Scientist: What is the starting design, and how does it sit on the target?

The target is the sulfur carrier protein ThiS from Bacillota: MTLNGVEKEVPGKISLLELLQQEGFQTERIAVEKNGEIIPKAAYEATWISETDKLEVVSFVGGG

The starting nanobody is: QVKLEESGGGLVQAGGSLRLSCAASGRTFDLELVGWFRQTPGKERELVAAILWIDGATHYADSVKGRFTISRDNAKSTVYLQMNSLKPEDTAVYYCAAVLPGDPSSYWGPGTQVTVSS

Predicted starting complex, target first:
Amino acid sequence: MTLNGVEKEVPGKISLLELLQQEGFQTERIAVEKNGEIIPKAAYEATWISETDKLEVVSFVGGG
Amino acid sequence: QVKLEESGGGLVQAGGSLRLSCAASGRTFDLELVGWFRQTPGKERELVAAILWIDGATHYADSVKGRFTISRDNAKSTVYLQMNSLKPEDTAVYYCAAVLPGDPSSYWGPGTQVTVSS
């Protein structure tokens, strides 16, 4: 699978929430696109990641 | 649930400007994130810009930084994409998408065509 253009191997079955936590993302201030679809935060725990998935994780800046 | 409708697309010369609007109706006081995406035939849909509803924080794709600005009008439940210094490469169907707190589904508009001629 790729994460922001970087190839990564996933051990067994991993949820999107687990992957984001392992990579150190602040889940309150990101958007996740999986294979061209935006994945809502409410779906992170139920979304499973496979070796063929392409993830783009972006961080928000500014605000206030 | 929520219904999204894009407007403001059209034909424009390179170097020109367009302002897209995404009007949200339905459950609109409870938004989490709104984003603009674009897609050309034969390519994957790409994120262009997004805004977090809680505090207005933004993200832009590298290809549009400095040229595009996402903004919101909470009173009208509307999100805008100001597109300046347009290039032929910006030609695409532009979609807005919304995510609501606690909802595992995302919501998408039907899209609006933007065509930039050289």
């Amino acid at each position: 699978m790729t994460l922001n253009g970087v190839e990564k191997e996933v051990p067994g079955k991993i949820s999107l929430l687990e992957l984001l936590q392992q990579e150190g993302f602040q889940t309150e201030r990101i958007a996740v696109e999986k294979n061209g679809e935006i994945i809502p935060k409410a779906a992170y725990e139920a979304t499973w990641i496979s070796e063929t998935d392409k993830l783009e994780v972006v961080s928000f800046v500014g605000g206030g | 649930q929520v219904k999204l409708e894009e407007s403001g697309g059209g034909l424009v010369q390179a170097g020109g400007s367009l302002r897209l609007s995404c009007a949200a109706s339905g459950r609109t006081f409870d938004l989490e994130l709104v984003g603009w995406f674009r897609q050309t035939p034969g390519k994957e849909r790409e994120l262009v810009a997004a805004i977090l509803w809680i505090d207005g924080a933004t993200h832009y794709a590298d290809s549009v930084k400095g040229r595009f600005t996402i903004s919101r009008d909470n009173a009208k439940s509307t999100v805008y994409l100001q597109m300046n210094s347009l290039k032929p490469e910006d030609t695409a169907v532009y979609y807005c998408a919304a995510v609501l707190p606690g909802d595992p589904s995302s919501y998408w508009g039907p899209g609006t065509q933007v065509t930039v001629s050289s």

Colleague: The structures and binding effects here all come from computation rather than measurement. Numbering is sequential along each chain, not by an antibody scheme.

The nanobody's Leu33 in CDR1 and Ala50, Leu52 and His59 in CDR2 gather around the target's Phe60. Framework residues Phe37 and Trp108 join CDR3's Val99 against the target's Ile38. Binder Arg45 and Asp55 form salt bridges with target Glu37 and Arg29, respectively.

Scientist: The first step is Pro104Gln/Ser106Leu, in CDR3. Pro104 rests on the target's helical Ala42 and Ala43, while Ser106 grazes its Ile38 and Pro40. How do you rate the pair for predicted affinity?

Colleague: Negative, most likely. Gln104 hydrogen-bonds to the Ala42 backbone and Leu106 packs on Ile38 and Pro40, but binder Arg45 loses its hydrogen bond to the target's Gly36 backbone. Local gains may come at the cost of the wider fit.

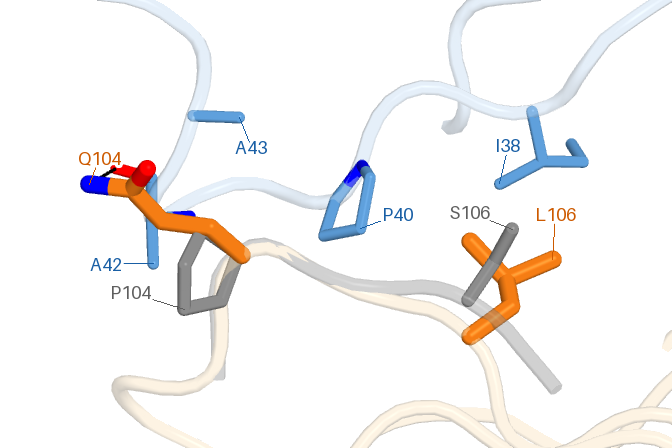
Pro104Gln/Ser106Leu, with old side chains gray, new ones orange, and target Ile38, Pro40, Ala42 and Ala43 blue. Only one of the repeated predictions is pictured each time, with dashes for its possible hydrogen bonds; the text goes by what most predictions agree on, which may be fewer bonds.

Scientist: Does Ser106Lys alone, at that same light contact, give the target a stronger partner?

Colleague: No, a weaker one is predicted. Lysine forms a salt bridge with target Glu37 and a hydrogen bond to the Ile38 backbone. Yet Arg45 again lets go of Gly36, and binder Leu33 leaves target Ala31, suggesting that the longer side chain shifts the nanobody.

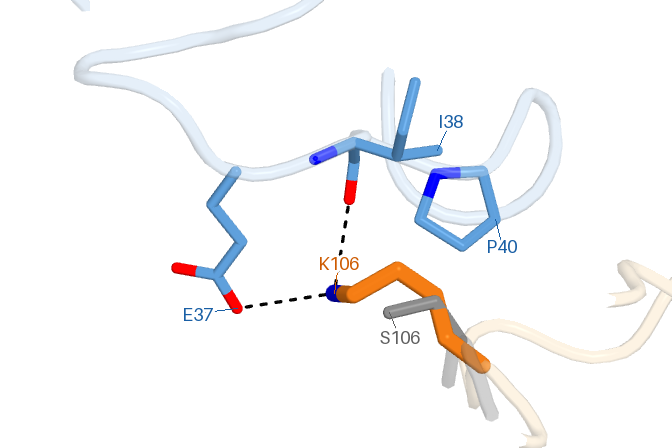
Ser106Lys with target Glu37, Ile38 and Pro40.

Scientist: Is Pro104Val, over the target's two alanines, likely to harm binding?

Colleague: No, the prediction is neutral. Valine covers both Ala42 and Ala43, so another compact nonpolar side chain seems able to do proline's job.

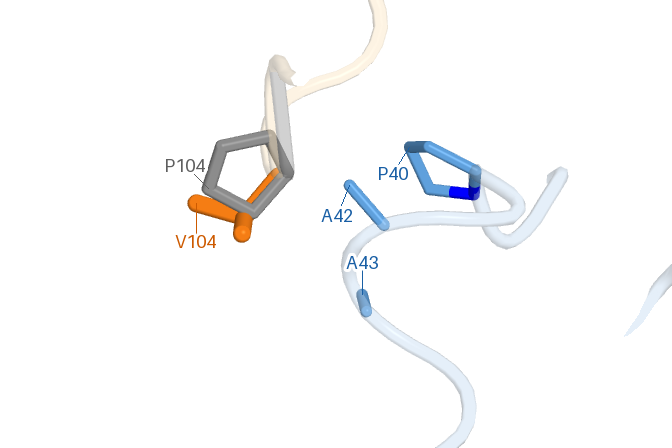
Pro104Val with target Pro40, Ala42 and Ala43.

Scientist: Gly56 in CDR2 just brushes the target's Gly63. Summarise the binding consequence of Gly56Leu.

Colleague: Essentially unaltered binding is expected. Leucine also only brushes Gly63, so its added surface apparently finds little to bury against.

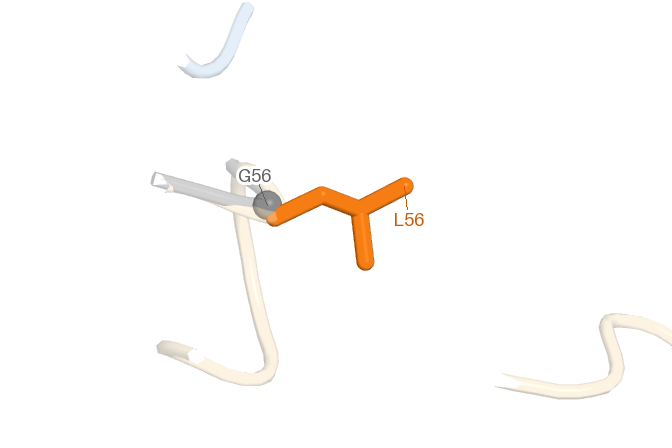
Gly56Leu, with no target residue close enough to draw.

Scientist: Rate Ser105Gly/Ser106Pro for affinity. Both CDR3 serines skim the target's Pro40, and Ser106 also skims Ile38.

Colleague: Negative, by prediction. Pro106 packs on Ile38, but Gly105 makes no lasting contact, and Arg45 loses its links to both target Gly36 and Glu37. Glycine loosens a backbone and proline restricts it, so either could reshape the loop.

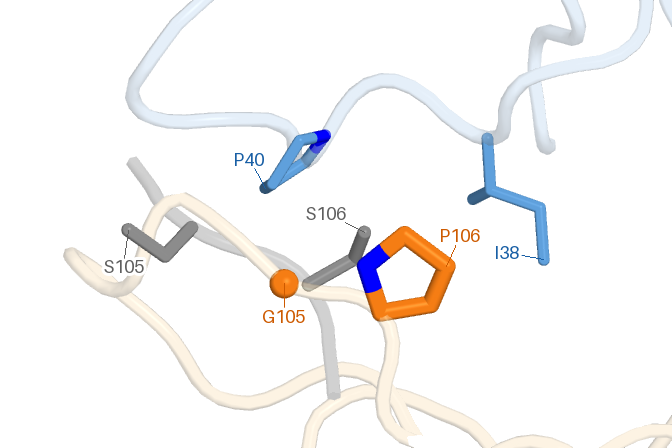
Ser105Gly/Ser106Pro with target Ile38 and Pro40.

Scientist: Thr58 in CDR2 makes a backbone-to-backbone hydrogen bond with the target's Val61. Does Thr58Trp make a stronger partner?

Colleague: Yes, a stronger one is predicted, and it becomes the incumbent. Tryptophan keeps that bond and also packs against Val61. Its broad ring probably buries nonpolar surface that threonine cannot reach.

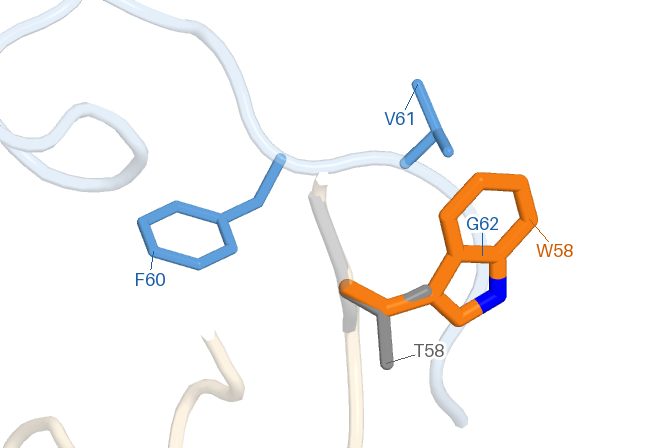
Thr58Trp with target Phe60, Val61 and Gly62.

Scientist: Ser106 still lies lightly against the target's Ile38 and Pro40. Is Ser106Trp likely to be harmful?

Colleague: Yes, very harmful in the prediction. Tryptophan packs on both and hydrogen-bonds to the Ile38 backbone, but binder Leu47 loses target Val58. Arg45 also loses Gly36, as in every variant at 106 so far. Filling this spot seems to unsettle the framework contacts.

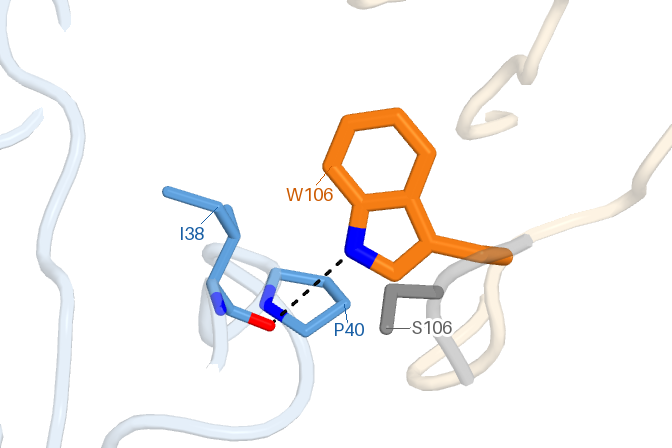
Ser106Trp with target Ile38 and Pro40.

Scientist: What follows from Trp58Lys, given that Trp58 both packs on and hydrogen-bonds to the target's Val61?

Colleague: Reduced predicted binding. Both interactions disappear, and lysine merely grazes target Phe60. A flexible, charged chain is probably a poor substitute for a ring against valine.

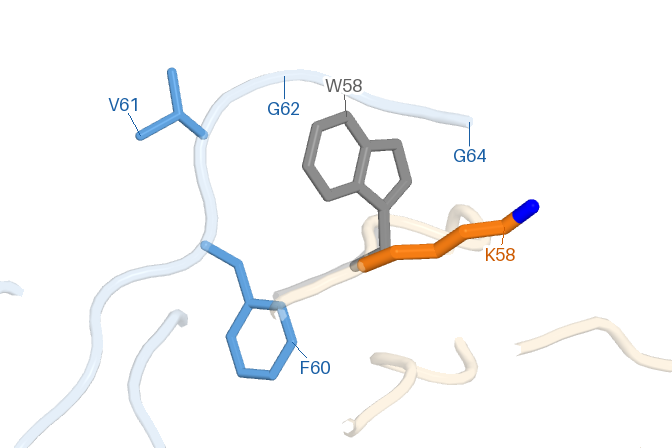
Trp58Lys with target Phe60, Val61, Gly62 and Gly64.

Scientist: In the incumbent, Leu33 sits against the target's Ala31, Ile38 and Phe60. How does Leu33Asp rate?

Colleague: Strongly negative in the prediction. The variant has no reliable binding arrangement, so I cannot describe its contacts. Burying a carboxylate among nonpolar side chains would strip away its water without supplying a partner, which may explain the result.

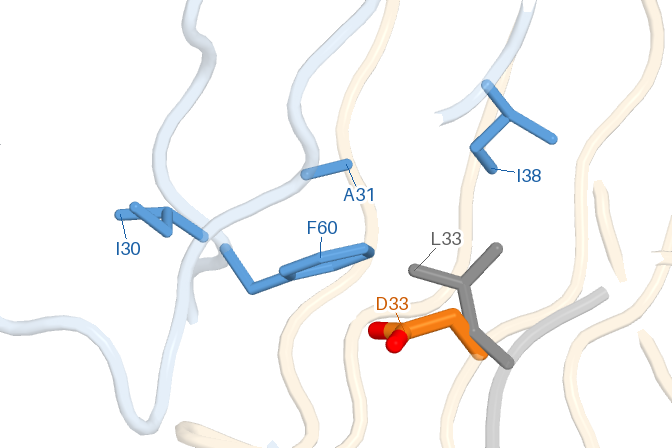
Leu33Asp laid onto the earlier design's pose, with target Ile30, Ala31, Ile38 and Phe60.

Scientist: Trp58 holds the target's Val61, and Val99 leans on its Ile38 and Pro40. Does Trp58Thr/Val99Gly give a stronger partner?

Colleague: No, a much weaker one is expected. Thr58 only brushes target Phe60, and Gly99 has no consistent contact. Nonpolar packing is removed at two sites, and since threonine holds the Val61 backbone in the starting design, losing Val99 may disturb the fit more widely.

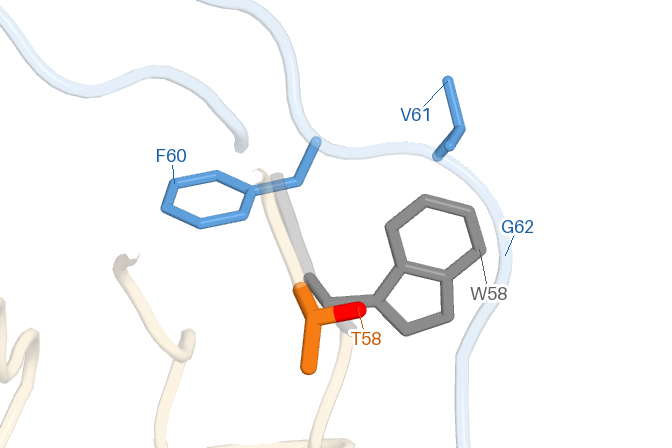
Trp58Thr with target Phe60, Val61 and Gly62.

Scientist: Is Ala50Pro/Gly56Leu likely to hurt? Ala50 in CDR2 touches the target's Phe60, and Gly56 hardly reaches its Gly63.

Colleague: Yes, it is predicted to hurt badly, and the nanobody has no dependable placement. Gly56Leu is neutral in the starting design, which casts suspicion on the proline.

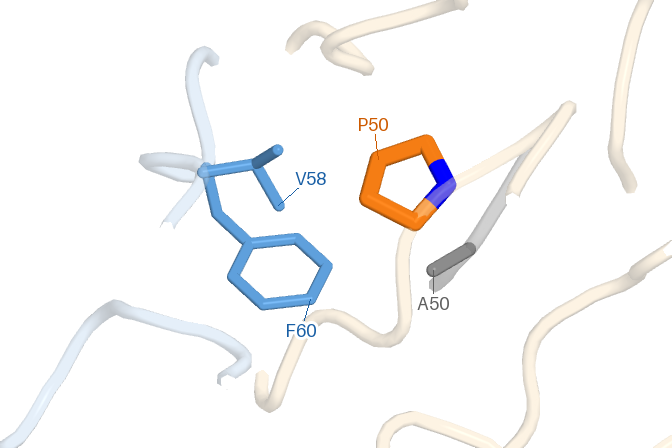
Ala50Pro laid onto the earlier design's pose, with target Val58 and Phe60.

Scientist: And the consequence of Ala50Pro alone, at that Phe60 contact?

Colleague: Greatly reduced predicted binding, again with an uncertain placement, so proline is enough to cause the drop. It lacks a backbone NH and may distort the nanobody strand facing Phe60.

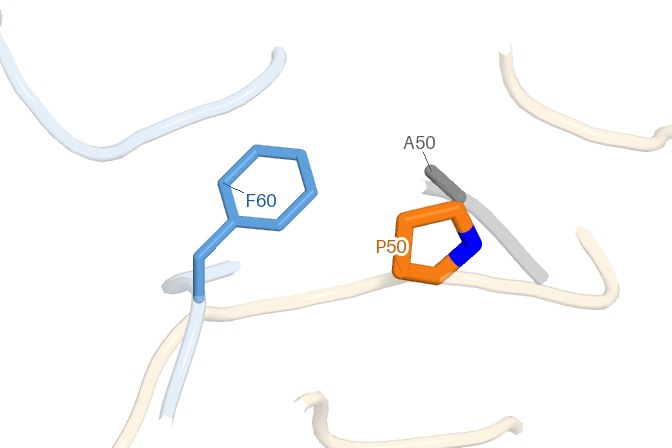
Ala50Pro laid onto the earlier design's pose, with target Phe60.

Scientist: Rate Ala50Leu/Pro101Glu. Ala50 meets the target's Phe60, while Pro101 in CDR3 has no regular contact.

Colleague: Positive, most likely, for predicted affinity, and both mutations enter the incumbent. Leu50 packs on Phe60, while Glu101 has no stable partner. Binder Glu32 gains a salt bridge with target Lys41, though binder His59 leaves Phe60 and Trp108 leaves Ile38. Fuller packing by leucine is plausible, but neither mutation is tried alone.

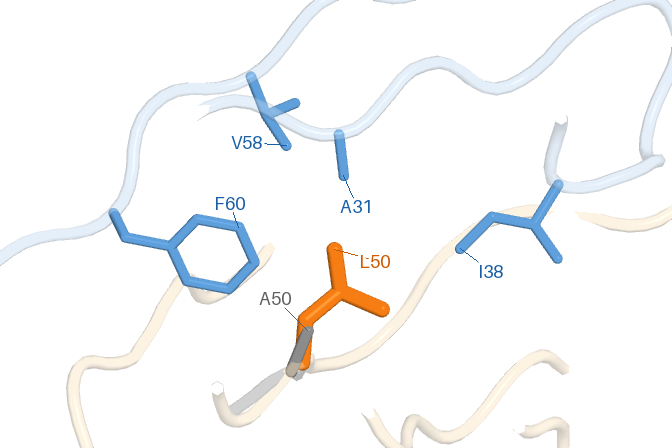
Ala50Leu with target Ala31, Ile38, Val58 and Phe60.

Scientist: Ile54 in CDR2 makes no sustained contact with the target. Does Ile54Arg provide a stronger partner?

Colleague: No, an equivalent one is predicted. Arginine engages nothing either, so its charge presumably stays in solvent.

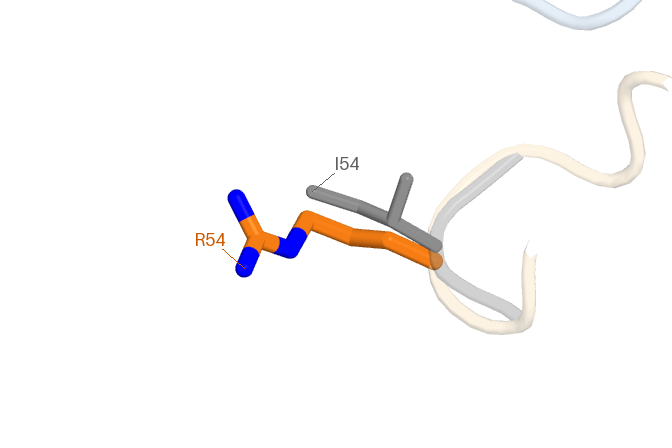
Ile54Arg, with no target residue near enough to draw.

Scientist: Leu33 now packs only on the target's Ile38. Is Leu33Phe likely to be harmful?

Colleague: No, it is predicted to be beneficial, and it joins the incumbent. Phenylalanine reaches target Ala31 and Phe60 instead, and an aromatic ring probably fills this nonpolar patch better. Binder Glu101 takes over the Lys41 salt bridge from Glu32, although it also approaches the target's like-charged Glu28.

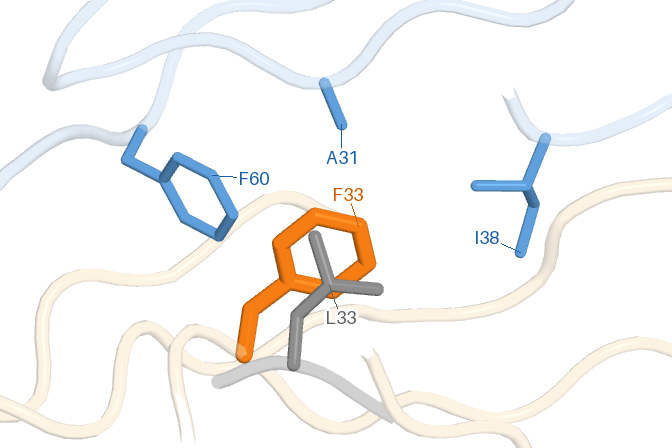
Leu33Phe with target Ala31, Ile38 and Phe60.

Scientist: Gly102 in CDR3 skims the target's Ala42. Summarise the effect of Gly102Phe.

Colleague: Little change in predicted binding. Phenylalanine makes the same glancing contact, suggesting that there is no pocket here for a ring.

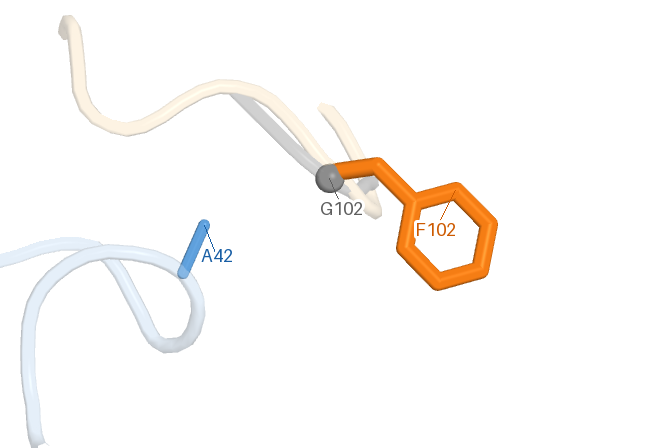
Gly102Phe with target Ala42.

Scientist: How does Glu32Ile/Ala57Asn rate? Glu32 in CDR1 lies against the target's Lys41, and Ala57 in CDR2 against its Phe60.

Colleague: Strongly negative for predicted affinity. Asn57 packs on target Phe60 and Val61, but Ile32 loses touch with Lys41. Binder Glu101 loses its salt bridge to that lysine, and Asp55 its backbone hydrogen bond to target Gly64. Removing an acid near Lys41 or putting a polar group against Phe60 could each be responsible.

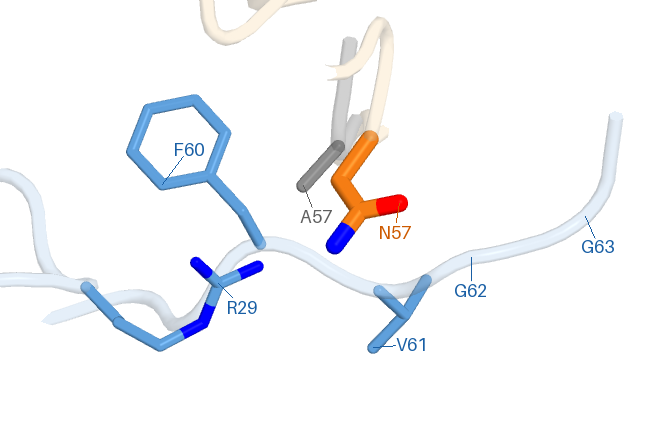
Ala57Asn with target Arg29, Phe60, Val61, Gly62 and Gly63.

Scientist: Does Gly102Tyr, at that slight contact with the target's Ala42, give a stronger partner?

Colleague: No, a comparable one is expected. Tyrosine also just skims Ala42, and its hydroxyl finds no partner. Glu101 is no longer close to target Glu28, but that brings no clear gain.

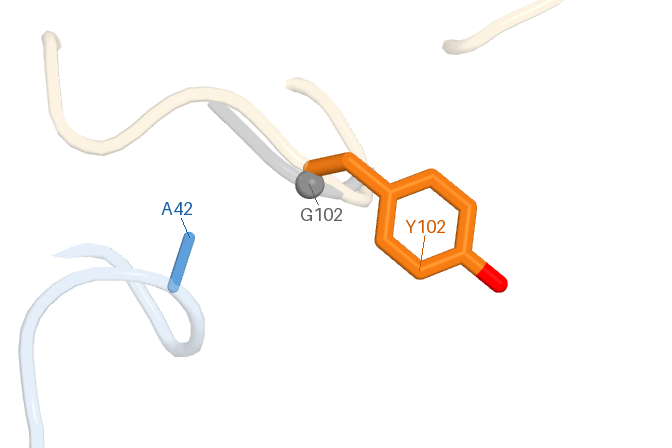
Gly102Tyr with target Ala42.

Scientist: Which design comes out best overall?

Colleague: The one carrying Leu33Phe/Ala50Leu/Thr58Trp/Pro101Glu. It is predicted to bind far better than the start, with a confidently modelled interface.

Its sequence is: QVKLEESGGGLVQAGGSLRLSCAASGRTFDLEFVGWFRQTPGKERELVALILWIDGAWHYADSVKGRFTISRDNAKSTVYLQMNSLKPEDTAVYYCAAVLEGDPSSYWGPGTQVTVSS

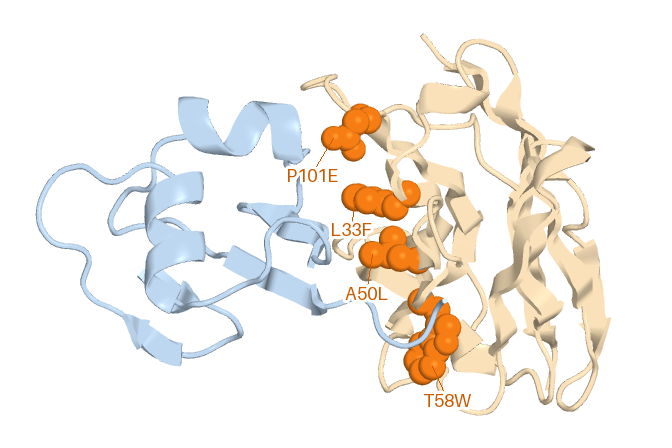
The whole final complex, with the target pale blue, the binder pale orange, and side chains that differ from the start as orange spheres.

Scientist: What does this target want from a binder?

Colleague: The predictions favor nonpolar packing around the target's Phe60, from an aromatic residue at binder position 33, leucines at 50 and 52, and alanine at 57. They favor tryptophan at 58, covering target Val61 while the backbone hydrogen-bonds to it. Binder Phe37 and Trp108 cover target Ile38, Val99 covers Pro40, and proline or valine at 104 suits Ala42 and Ala43.

Around that core, the best design pairs binder Arg45 with target Gly36 and Glu37, Asp55 with Arg29, and Glu101 with Lys41, with binder Glu32 alongside.

The predictions disfavor aspartate at binder position 33, proline at 50, lysine at 58 and bulkier replacements for Ser106, even ones that add contacts. The changes tried at 54, 56 and 102 offer little. A new contact seems worth having only if the surrounding interface stays well seated.